Student: I have two sequences here. The target is a DUF2922 domain-containing protein from Abiotrophia, possibly one domain of a longer chain.
Target: MAEVKTTKKLDLNFKAADGKSKKISLAHAKDNLDANTVKSAMDTIVAKNIFEKDSVDQYASAKNANMVTRSVEEIYKAEN
The binder is a nanobody, numbered sequentially along its chain.
Starting binder: EVQLVESGGGLVQPGGSLRLSCTTSTSISRFHIIGWYRQAPGKQRELVASIILGEKKKYADSMKGRFTISRDNARNTVFLEMNNLTTEDTAVYYCNADLTDRGGRNYEYWGQGTQVTVSS

Backbone model:
Amino acid sequence: MAEVKTTKKLDLNFKAADGKSKKISLAHAKDNLDANTVKSAMDTIVAKNIFEKDSVDQYASAKNANMVTRSVEEIYKAEN
Amino acid sequence: EVQLVESGGGLVQPGGSLRLSCTTSTSISRFHIIGWYRQAPGKQRELVASIILGEKKKYADSMKGRFTISRDNARNTVFLEMNNLTTEDTAVYYCNADLTDRGGRNYEYWGQGTQVTVSS
Repeated sequence: MAEVKTTKKLDLNFKAADGKSKKISLAHAKDNLDANTVKSAMDTIVAKNIFEKDSVDQYASAKNANMVTRSVEEIYKAEN
Repeated sequence: EVQLVESGGGLVQPGGSLRLSCTTSTSISRFHIIGWYRQAPGKQRELVASIILGEKKKYADSMKGRFTISRDNARNTVFLEMNNLTTEDTAVYYCNADLTDRGGRNYEYWGQGTQVTVSS
């Protein structure tokens, strides 16, 4: 039986000051990452980034965080 | 219980380089955000660089390209490499870190700071 290849990433979704979506993706997030820890990290990003001297406020508020799982099973492969 | 100790500050000529170190008394992987702030005399403390959830690096726009943040998990140390320094970079540089306990409470820690002086 062919092996299923699975990858995971954590997407942190924010809204910019103009309401547009902004995302930070983390490729090596732990499977058991606690929701409170993720919320605290996002809240800290919002608080710290809103005071940058030369930045447009890209991370005005936290929206959500998603653990995105992608699974690929090869069910056909063409011969040479 | 948690301590952050900075080192590597000092006097350097314009155009010079320094590497700052922040050593933590606990596993560095416990911090959801860890990084560097600085404060020049008479100015507000400002973000320099951070590592988010052990992976994503964020820099203040004015430091982009000149400063590099990195970490060594085995040594519980976060580094700030500063290149092409100018007198505008003269400040006390502080290590800052946040962690969340199992109950959802956030704790913020600051080091004592290390002085960086850029002067001819």
How does it sit?

Tutor: It lies against a target helix running from Thr37 to Lys48, and reaches neighbouring strands at Ile24, Leu26 and Ala27 and the loop at His28. From CDR1, binder His32 packs on target Ser40 and Ala41, and Ile33 on Thr44. From CDR2, Ile52 meets target Ile45, Leu53 sits against Leu26 and Ala41, Lys56 lies on Ile24, and Glu55 covers Leu26, Ala27 and His28 while hydrogen-bonding to the backbone of the last two. From CDR3, Asp98 forms a salt bridge with target Lys48, and Thr100 hydrogen-bonds to Ser40. These structures and binding verdicts are all computed; no laboratory affinity measurement supports them.

Student: The first round pairs L53V in CDR2 with G104N in CDR3. What happens?

Tutor: Leu53 fills a spot between target Leu26 and Ala41, while Gly104 has no steady contact. Predicted binding is weaker, so the starting design remains the incumbent. The model gives no trustworthy placement for the variant, so its contacts can't be read. Valine's smaller side chain may fill the spot less well, but the two changes aren't separated.

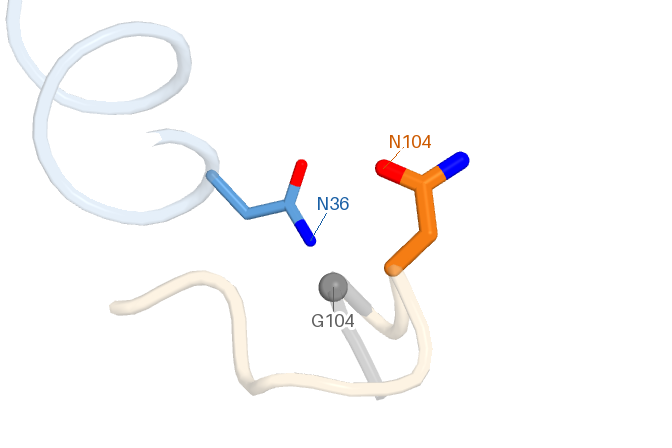
Close-up of G104N near target Asn36, laid onto the earlier design's pose, with the old side chain gray, the new one orange and the target's residues blue. Each close-up shows one of several predicted models, with close polar atoms joined by dashes; the text goes by what most predictions agree on, which may be fewer bonds.

Student: Next, L53V comes with I33T. Ile33 is the CDR1 residue on target Thr44, isn't it?

Tutor: Yes, and Leu53 still bridges Leu26 and Ala41. Predicted binding is again weaker, and the incumbent stays. The placement is too uncertain to show new contacts. Both changes trim apolar bulk, which could explain the loss, though not which one matters more.

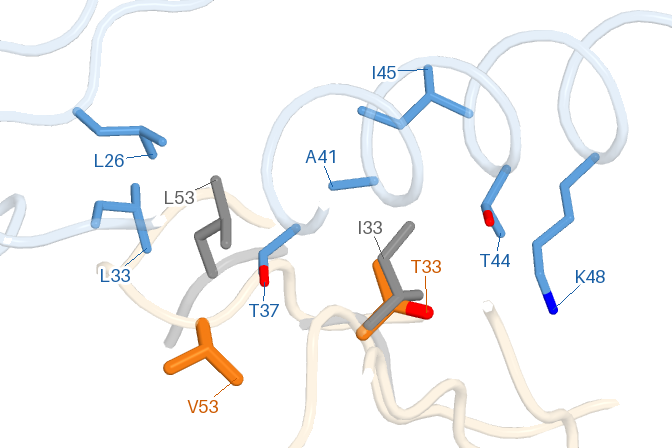
Close-up of L53V and I33T, laid onto the earlier pose, with target residues including Leu26, Ala41 and Thr44.

Student: Now L53P, by itself. Does the leucine's place against Leu26 and Ala41 suit proline?

Tutor: Not according to the prediction: binding is weaker, and the change is dropped. Again there is no reliable pose. Proline is shorter than leucine and stiffens the loop, so it probably covers the apolar patch less well.

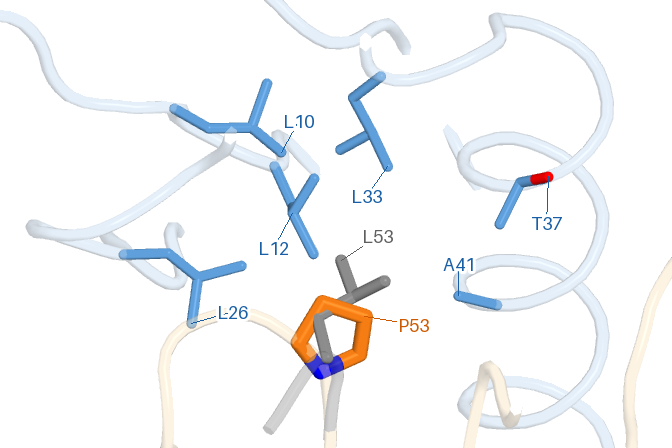
Close-up of L53P, laid onto the earlier pose, near target Leu26, Thr37 and Ala41.

Student: And L53M, at that same position?

Tutor: Predicted binding is essentially unchanged, so the incumbent is kept. Met53 still packs on target Leu26 but gives up Ala41. Elsewhere, Ile33 gains Lys48 and Gly104's backbone hydrogen-bonds to Ser40, while His32 and Thr100 lose their Ser40 contacts. Methionine is long and apolar like leucine, which may be why it is tolerated where valine and proline fare worse.

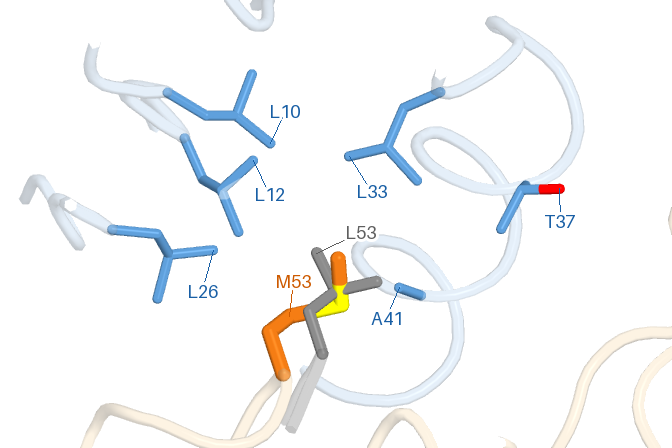
Close-up of L53M beside target Leu26, Thr37 and Ala41.

Student: The next round changes E55V and T100H together. Glu55 has those backbone hydrogen bonds, and Thr100 has Ser40. What do the predictions say?

Tutor: No real difference in binding, so neither change is carried forward. Val55 keeps only target Leu26, losing Ala27, His28 and both hydrogen bonds. His100 keeps the Ser40 hydrogen bond and also packs on Asn36. One plausible reading is that the contacts gained offset those lost, but the pair can't be split.

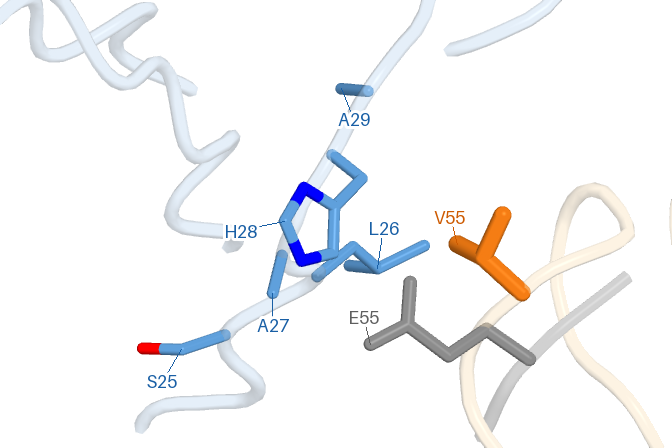
Close-up of E55V near target Leu26, Ala27 and His28.

Student: Then K57V in CDR2 with D98Y in CDR3. Lys57 touches nothing steadily, while Asp98 packs on Thr44 and pairs with Lys48. Would losing that charge hurt?

Tutor: Predicted binding is stronger, and this double variant becomes the incumbent. Tyr98 gives up the salt bridge but packs on both target Thr44 and Lys48; Val57 still has no steady contact. The binder's Asn96 also loses its hydrogen bond to Lys48. A broad aromatic ring may cover this surface better than a short acid, though this round alone can't assign the credit.

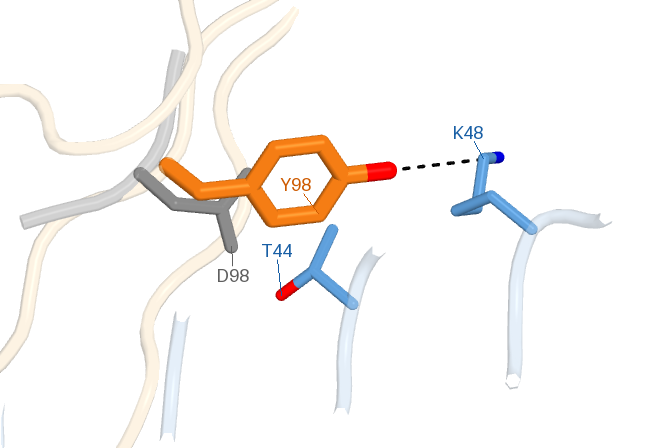
Close-up of D98Y beside target Thr44 and Lys48.

Student: On that new background, H32K and Y98V come together. What were the old residues doing?

Tutor: His32 packs on target Ser40 and Ala41, and Tyr98 on Thr44 and Lys48. Predicted binding is much weaker, so the incumbent holds. With no dependable pose, the new contacts are unknown. Lys32 adds positive charge to a region near Lys48, and Val98 removes the ring; either could contribute.

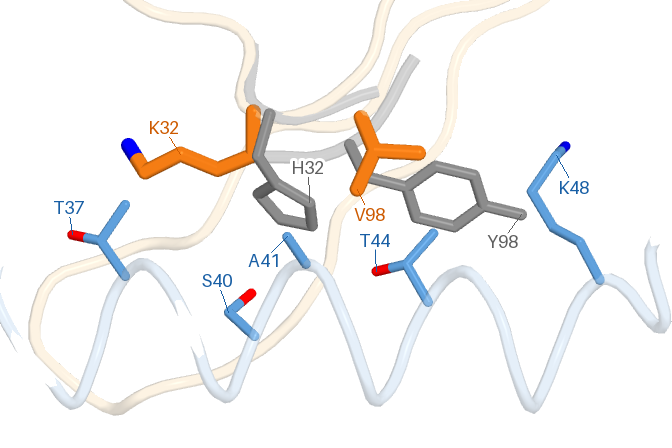
Close-up of H32K and Y98V near target Ser40, Ala41, Thr44 and Lys48.

Student: Y98R is tried alone next. Could arginine replace the tyrosine on Thr44 and Lys48?

Tutor: Predicted binding is much weaker, and Tyr98 stays. The model can't settle on a placement here either. The likely problem is charge: arginine and target Lys48 are both positive and should repel.

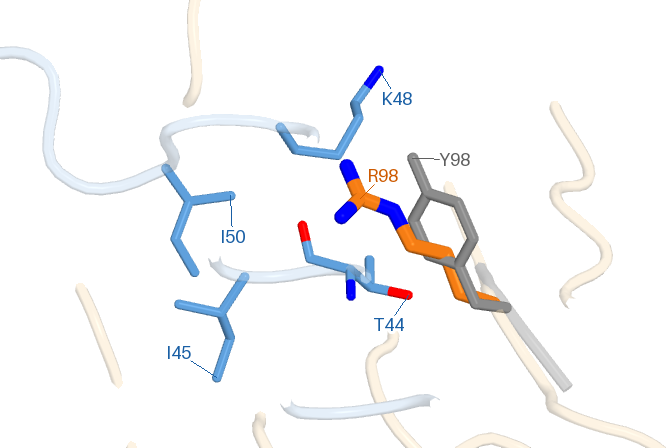
Close-up of Y98R, laid onto the earlier pose, near target Thr44, Lys48 and Ile50.

Student: Next are I33G and G104D. Where do those positions stand in the current incumbent?

Tutor: Ile33 packs on target Ala41 and Thr44, whereas Gly104 only grazes Asn36 and Ser40. Predicted binding is much weaker, so both changes are discarded. The new pose is unreliable. Glycine removes Ile33's whole apolar side chain, a likely cost, but Asp104's share is unknown.

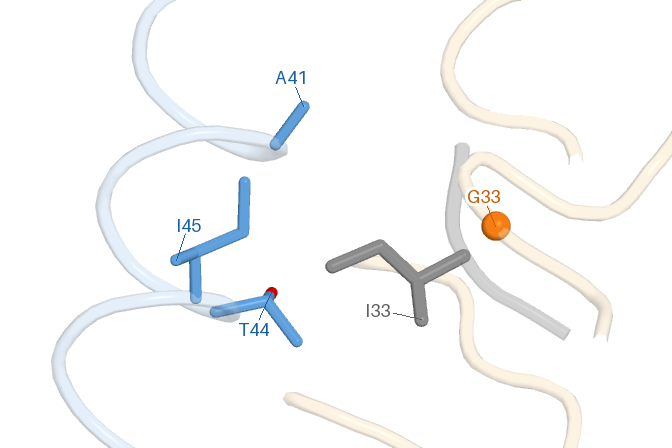
Close-up of I33G near target Ala41, Thr44 and Ile45.

Student: Now H32Y joins Y98D, which puts the original aspartate back. His32 is on Ser40 and Ala41, Tyr98 on Thr44 and Lys48. Which way does it go?

Tutor: Neither way: predicted binding is about level, and the incumbent is retained. Tyr32 keeps Ser40 and Ala41 and adds packing and a hydrogen bond to target Thr44. Asp98 restores the salt bridge with Lys48 in place of Tyr98's packing. A gain at one position may be masking a loss at the other.

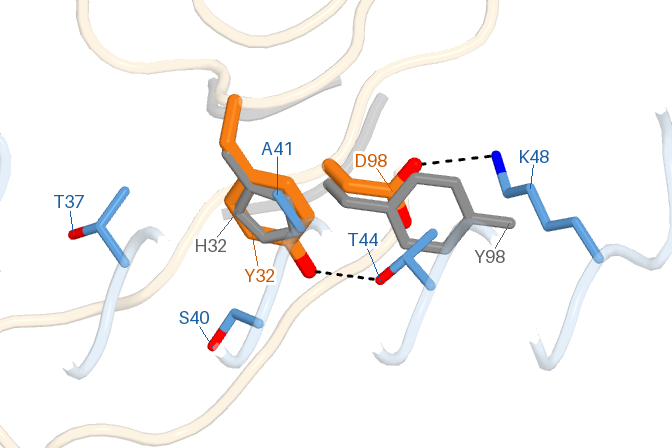
Close-up of H32Y and Y98D beside target Ser40, Ala41, Thr44 and Lys48.

Student: Does H32Y by itself settle that? It starts from the same contacts with Ser40 and Ala41.

Tutor: It helps. Predicted binding is stronger, and H32Y joins the incumbent. Tyr32 again packs on Ser40, Ala41 and Thr44 and hydrogen-bonds to Thr44. Its larger ring and hydroxyl plausibly explain the gain. Since adding Y98D to this change erases the advantage, tyrosine looks preferable to aspartate at 98 on this background.

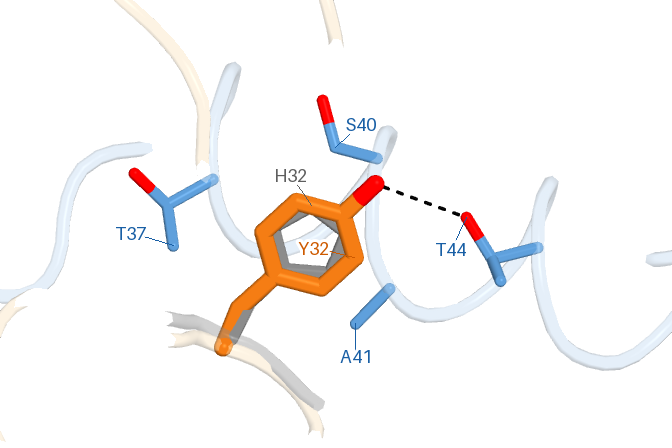
Close-up of H32Y near target Ser40, Ala41 and Thr44.

Student: What about Y32D with N106S? Tyr32 now has that Thr44 hydrogen bond, and Asn106 has one to Ser40.

Tutor: Predicted binding is much weaker, so the incumbent is unchanged. No credible pose emerges. Aspartate lacks the aromatic surface that covers the helix, a likely reason for at least part of the drop, but N106S may add to it.

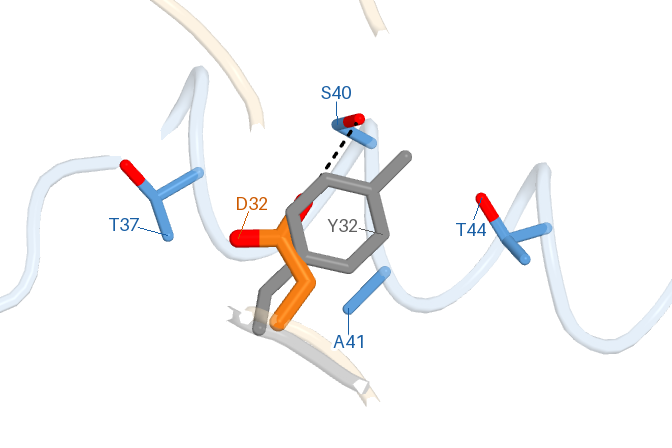
Close-up of Y32D near target Ser40, Ala41 and Thr44.

Student: Two aspartates follow: I33D and K56D. Ile33 packs on Thr44, and Lys56 on Ile24 and Leu26. Could Asp33 reach Lys48?

Tutor: It does form that salt bridge, yet predicted binding is much weaker and the round is rejected. Asp56 has no steady contact, and the whole pose shifts: the binder's Leu47 loses target Ile50 and Phe51, and Ile52 loses Phe51. The new salt bridge probably doesn't repay the lost apolar packing, though the two changes remain entangled.

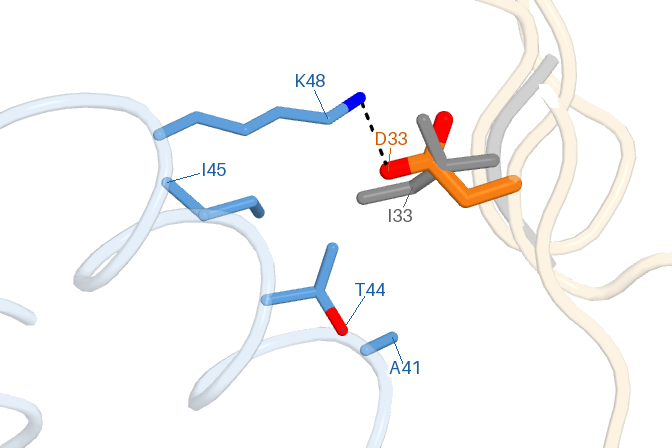
Close-up of I33D near target Ala41, Thr44 and Lys48.

Student: K58V is next, in CDR2. What does Lys58 do?

Tutor: It packs on target Phe51 and hydrogen-bonds to target Tyr59. Predicted binding is practically the same without it, so the incumbent stays. Val58 keeps Phe51 but loses the hydrogen bond. Retained apolar contact may balance that loss.

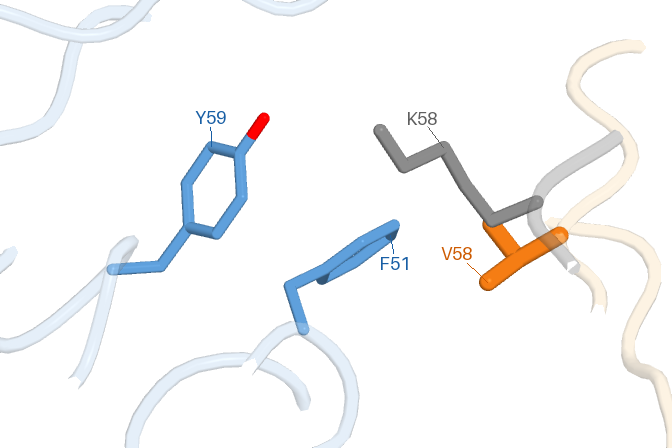
Close-up of K58V beside target Phe51 and Tyr59.

Student: Then S50A and Y98R together. Ser50 only brushes target Ile50, while Tyr98 is on Thr44 and Lys48. Any better for arginine on this background?

Tutor: No, predicted binding is weaker, and the incumbent survives. This time there is a readable pose: Arg98 keeps Thr44 but sits close to the like-charged Lys48, and the binder's Glu108 loses its salt bridge with that lysine. Repulsion fits this result and the earlier one, although S50A is also present.

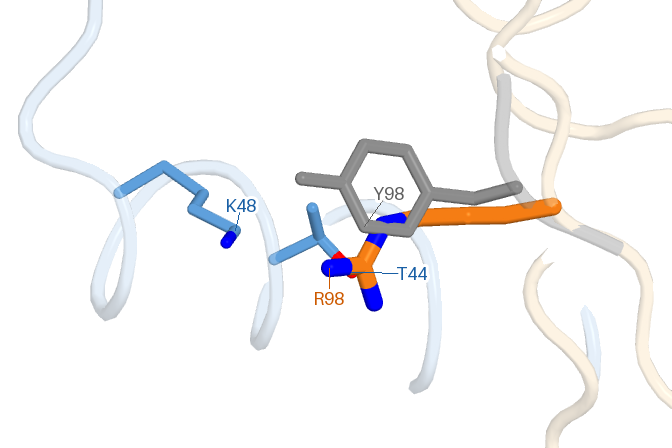
Close-up of Y98R beside target Thr44 and Lys48.

Student: I52V and E55V change two CDR2 neighbours. Ile52 packs on Ile45 and Phe51; Glu55 has Leu26, Ala27, His28 and its backbone hydrogen bonds. Isn't that a lot to give up?

Tutor: It looks so, yet predicted binding is stronger, and the pair enters the incumbent. Val52 and Val55 both pack on target Leu26. Ile33 gains Ala41 and Ile50, and Leu53 gains Thr37, while Lys56 loses Ile24 and Leu26. An uncharged residue at 55 may suit the apolar Leu26 better, but the credit is shared.

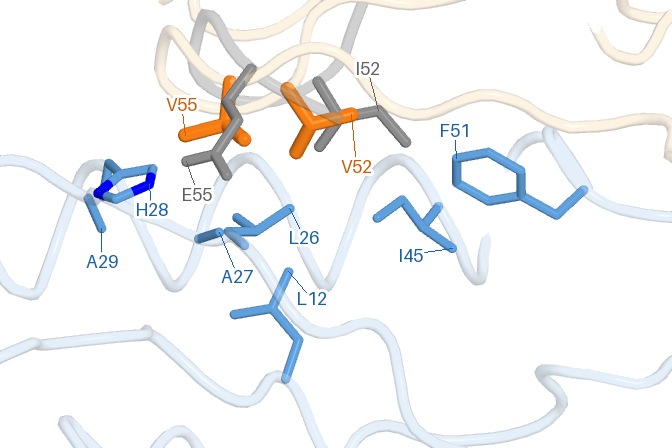
Close-up of E55V and I52V near target Leu26, Ala27, His28, Ile45 and Phe51.

Student: Now V55L with Y59L. Val55 sits on Leu26; Tyr59 packs on Phe51 and Lys53 and hydrogen-bonds to the backbone of Phe51, Glu52 and Lys53. What is the verdict?

Tutor: Predicted binding is stronger, and both changes are carried forward. Leu55 packs on target Leu26 and Ala29; Leu59 keeps Phe51 but loses the hydrogen bonds and Lys53. The larger side chain at 55 could account for some of the gain, but nothing isolates it from Y59L.

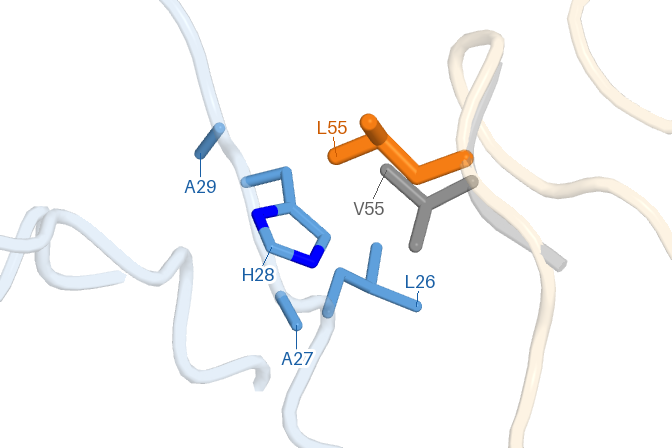
Close-up of V55L near target Leu26, His28 and Ala29.

Student: S50A returns, this time with Y98I. Ser50 now packs on Phe51, and Tyr98 on Thr44, Lys48 and Ile50. Can isoleucine stand in for the ring?

Tutor: The prediction is against it: binding is much weaker, and the incumbent remains. The pose can't be trusted. Isoleucine is apolar but lacks tyrosine's aromatic breadth, a possible cause, with S50A's part unresolved.

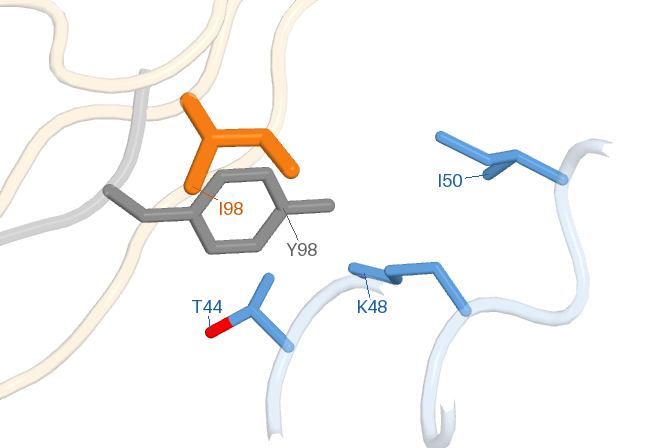
Close-up of Y98I near target Thr44, Lys48 and Ile50.

Student: And N106Y with E108Y, both in CDR3? Asn106 lightly touches Ser40 and Thr44, while Glu108 has its salt bridge with Lys48.

Tutor: Predicted binding is much weaker, so neither is kept. Tyr106 barely meets Thr44, and Tyr108 packs on Lys48 without the salt bridge. Thr100 also loses its hydrogen bond to Ser40. Losing the negative charge opposite Lys48 is a likely contributor.

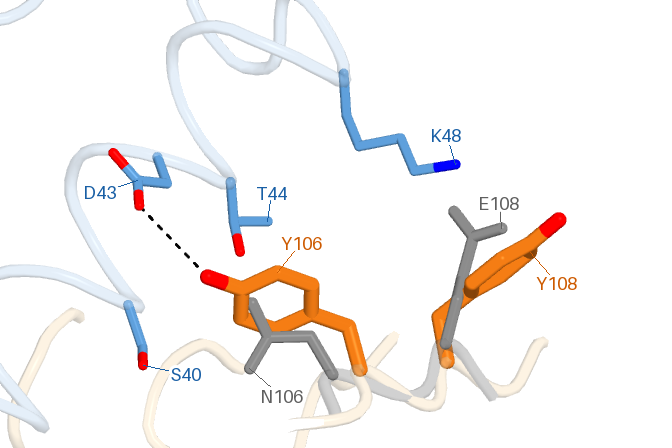
Close-up of N106Y and E108Y near target Ser40, Thr44 and Lys48.

Student: So which design stands at the end?

Tutor: The incumbent from the V55L and Y59L round is the best overall, with predicted binding far stronger than the start's. It carries H32Y, I52V, E55L, K57V, Y59L and D98Y.
Final binder: EVQLVESGGGLVQPGGSLRLSCTTSTSISRFYIIGWYRQAPGKQRELVASIVLGLKVKLADSMKGRFTISRDNARNTVFLEMNNLTTEDTAVYYCNAYLTDRGGRNYEYWGQGTQVTVSS

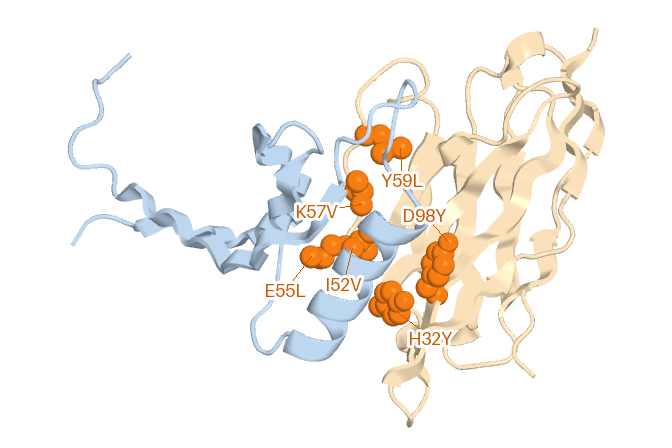
The whole final complex, with the target pale blue, the binder pale orange and the side chains that differ from the start as orange spheres.

Student: What does this target want from a binder, then?

Tutor: The predictions favor an apolar surface with a few well-placed polar contacts. At 32, use tyrosine to cover target Ser40, Ala41 and Thr44; H32Y is the clearest single gain. At 33, keep isoleucine: threonine, glycine and aspartate all appear in weaker designs, though always with a partner change. At 53, keep leucine, with methionine a tolerable substitute; avoid proline, and probably valine.

Around target Leu26, Ala29 and Phe51, apolar side chains at 52, 55 and 59 appear in the stronger designs, but their separate contributions are unknown. Position 58 tolerates valine. At 98, favor tyrosine over Thr44 and Lys48, and avoid arginine, whose positive charge faces another. Valine and isoleucine there also look poor, though only in paired tests.

Finally, keep Glu108 opposite Lys48 and Thr100 near Ser40 as a cautious default. A salt bridge is no guarantee, as Asp33 shows: a new charge can cost more apolar packing than it repays.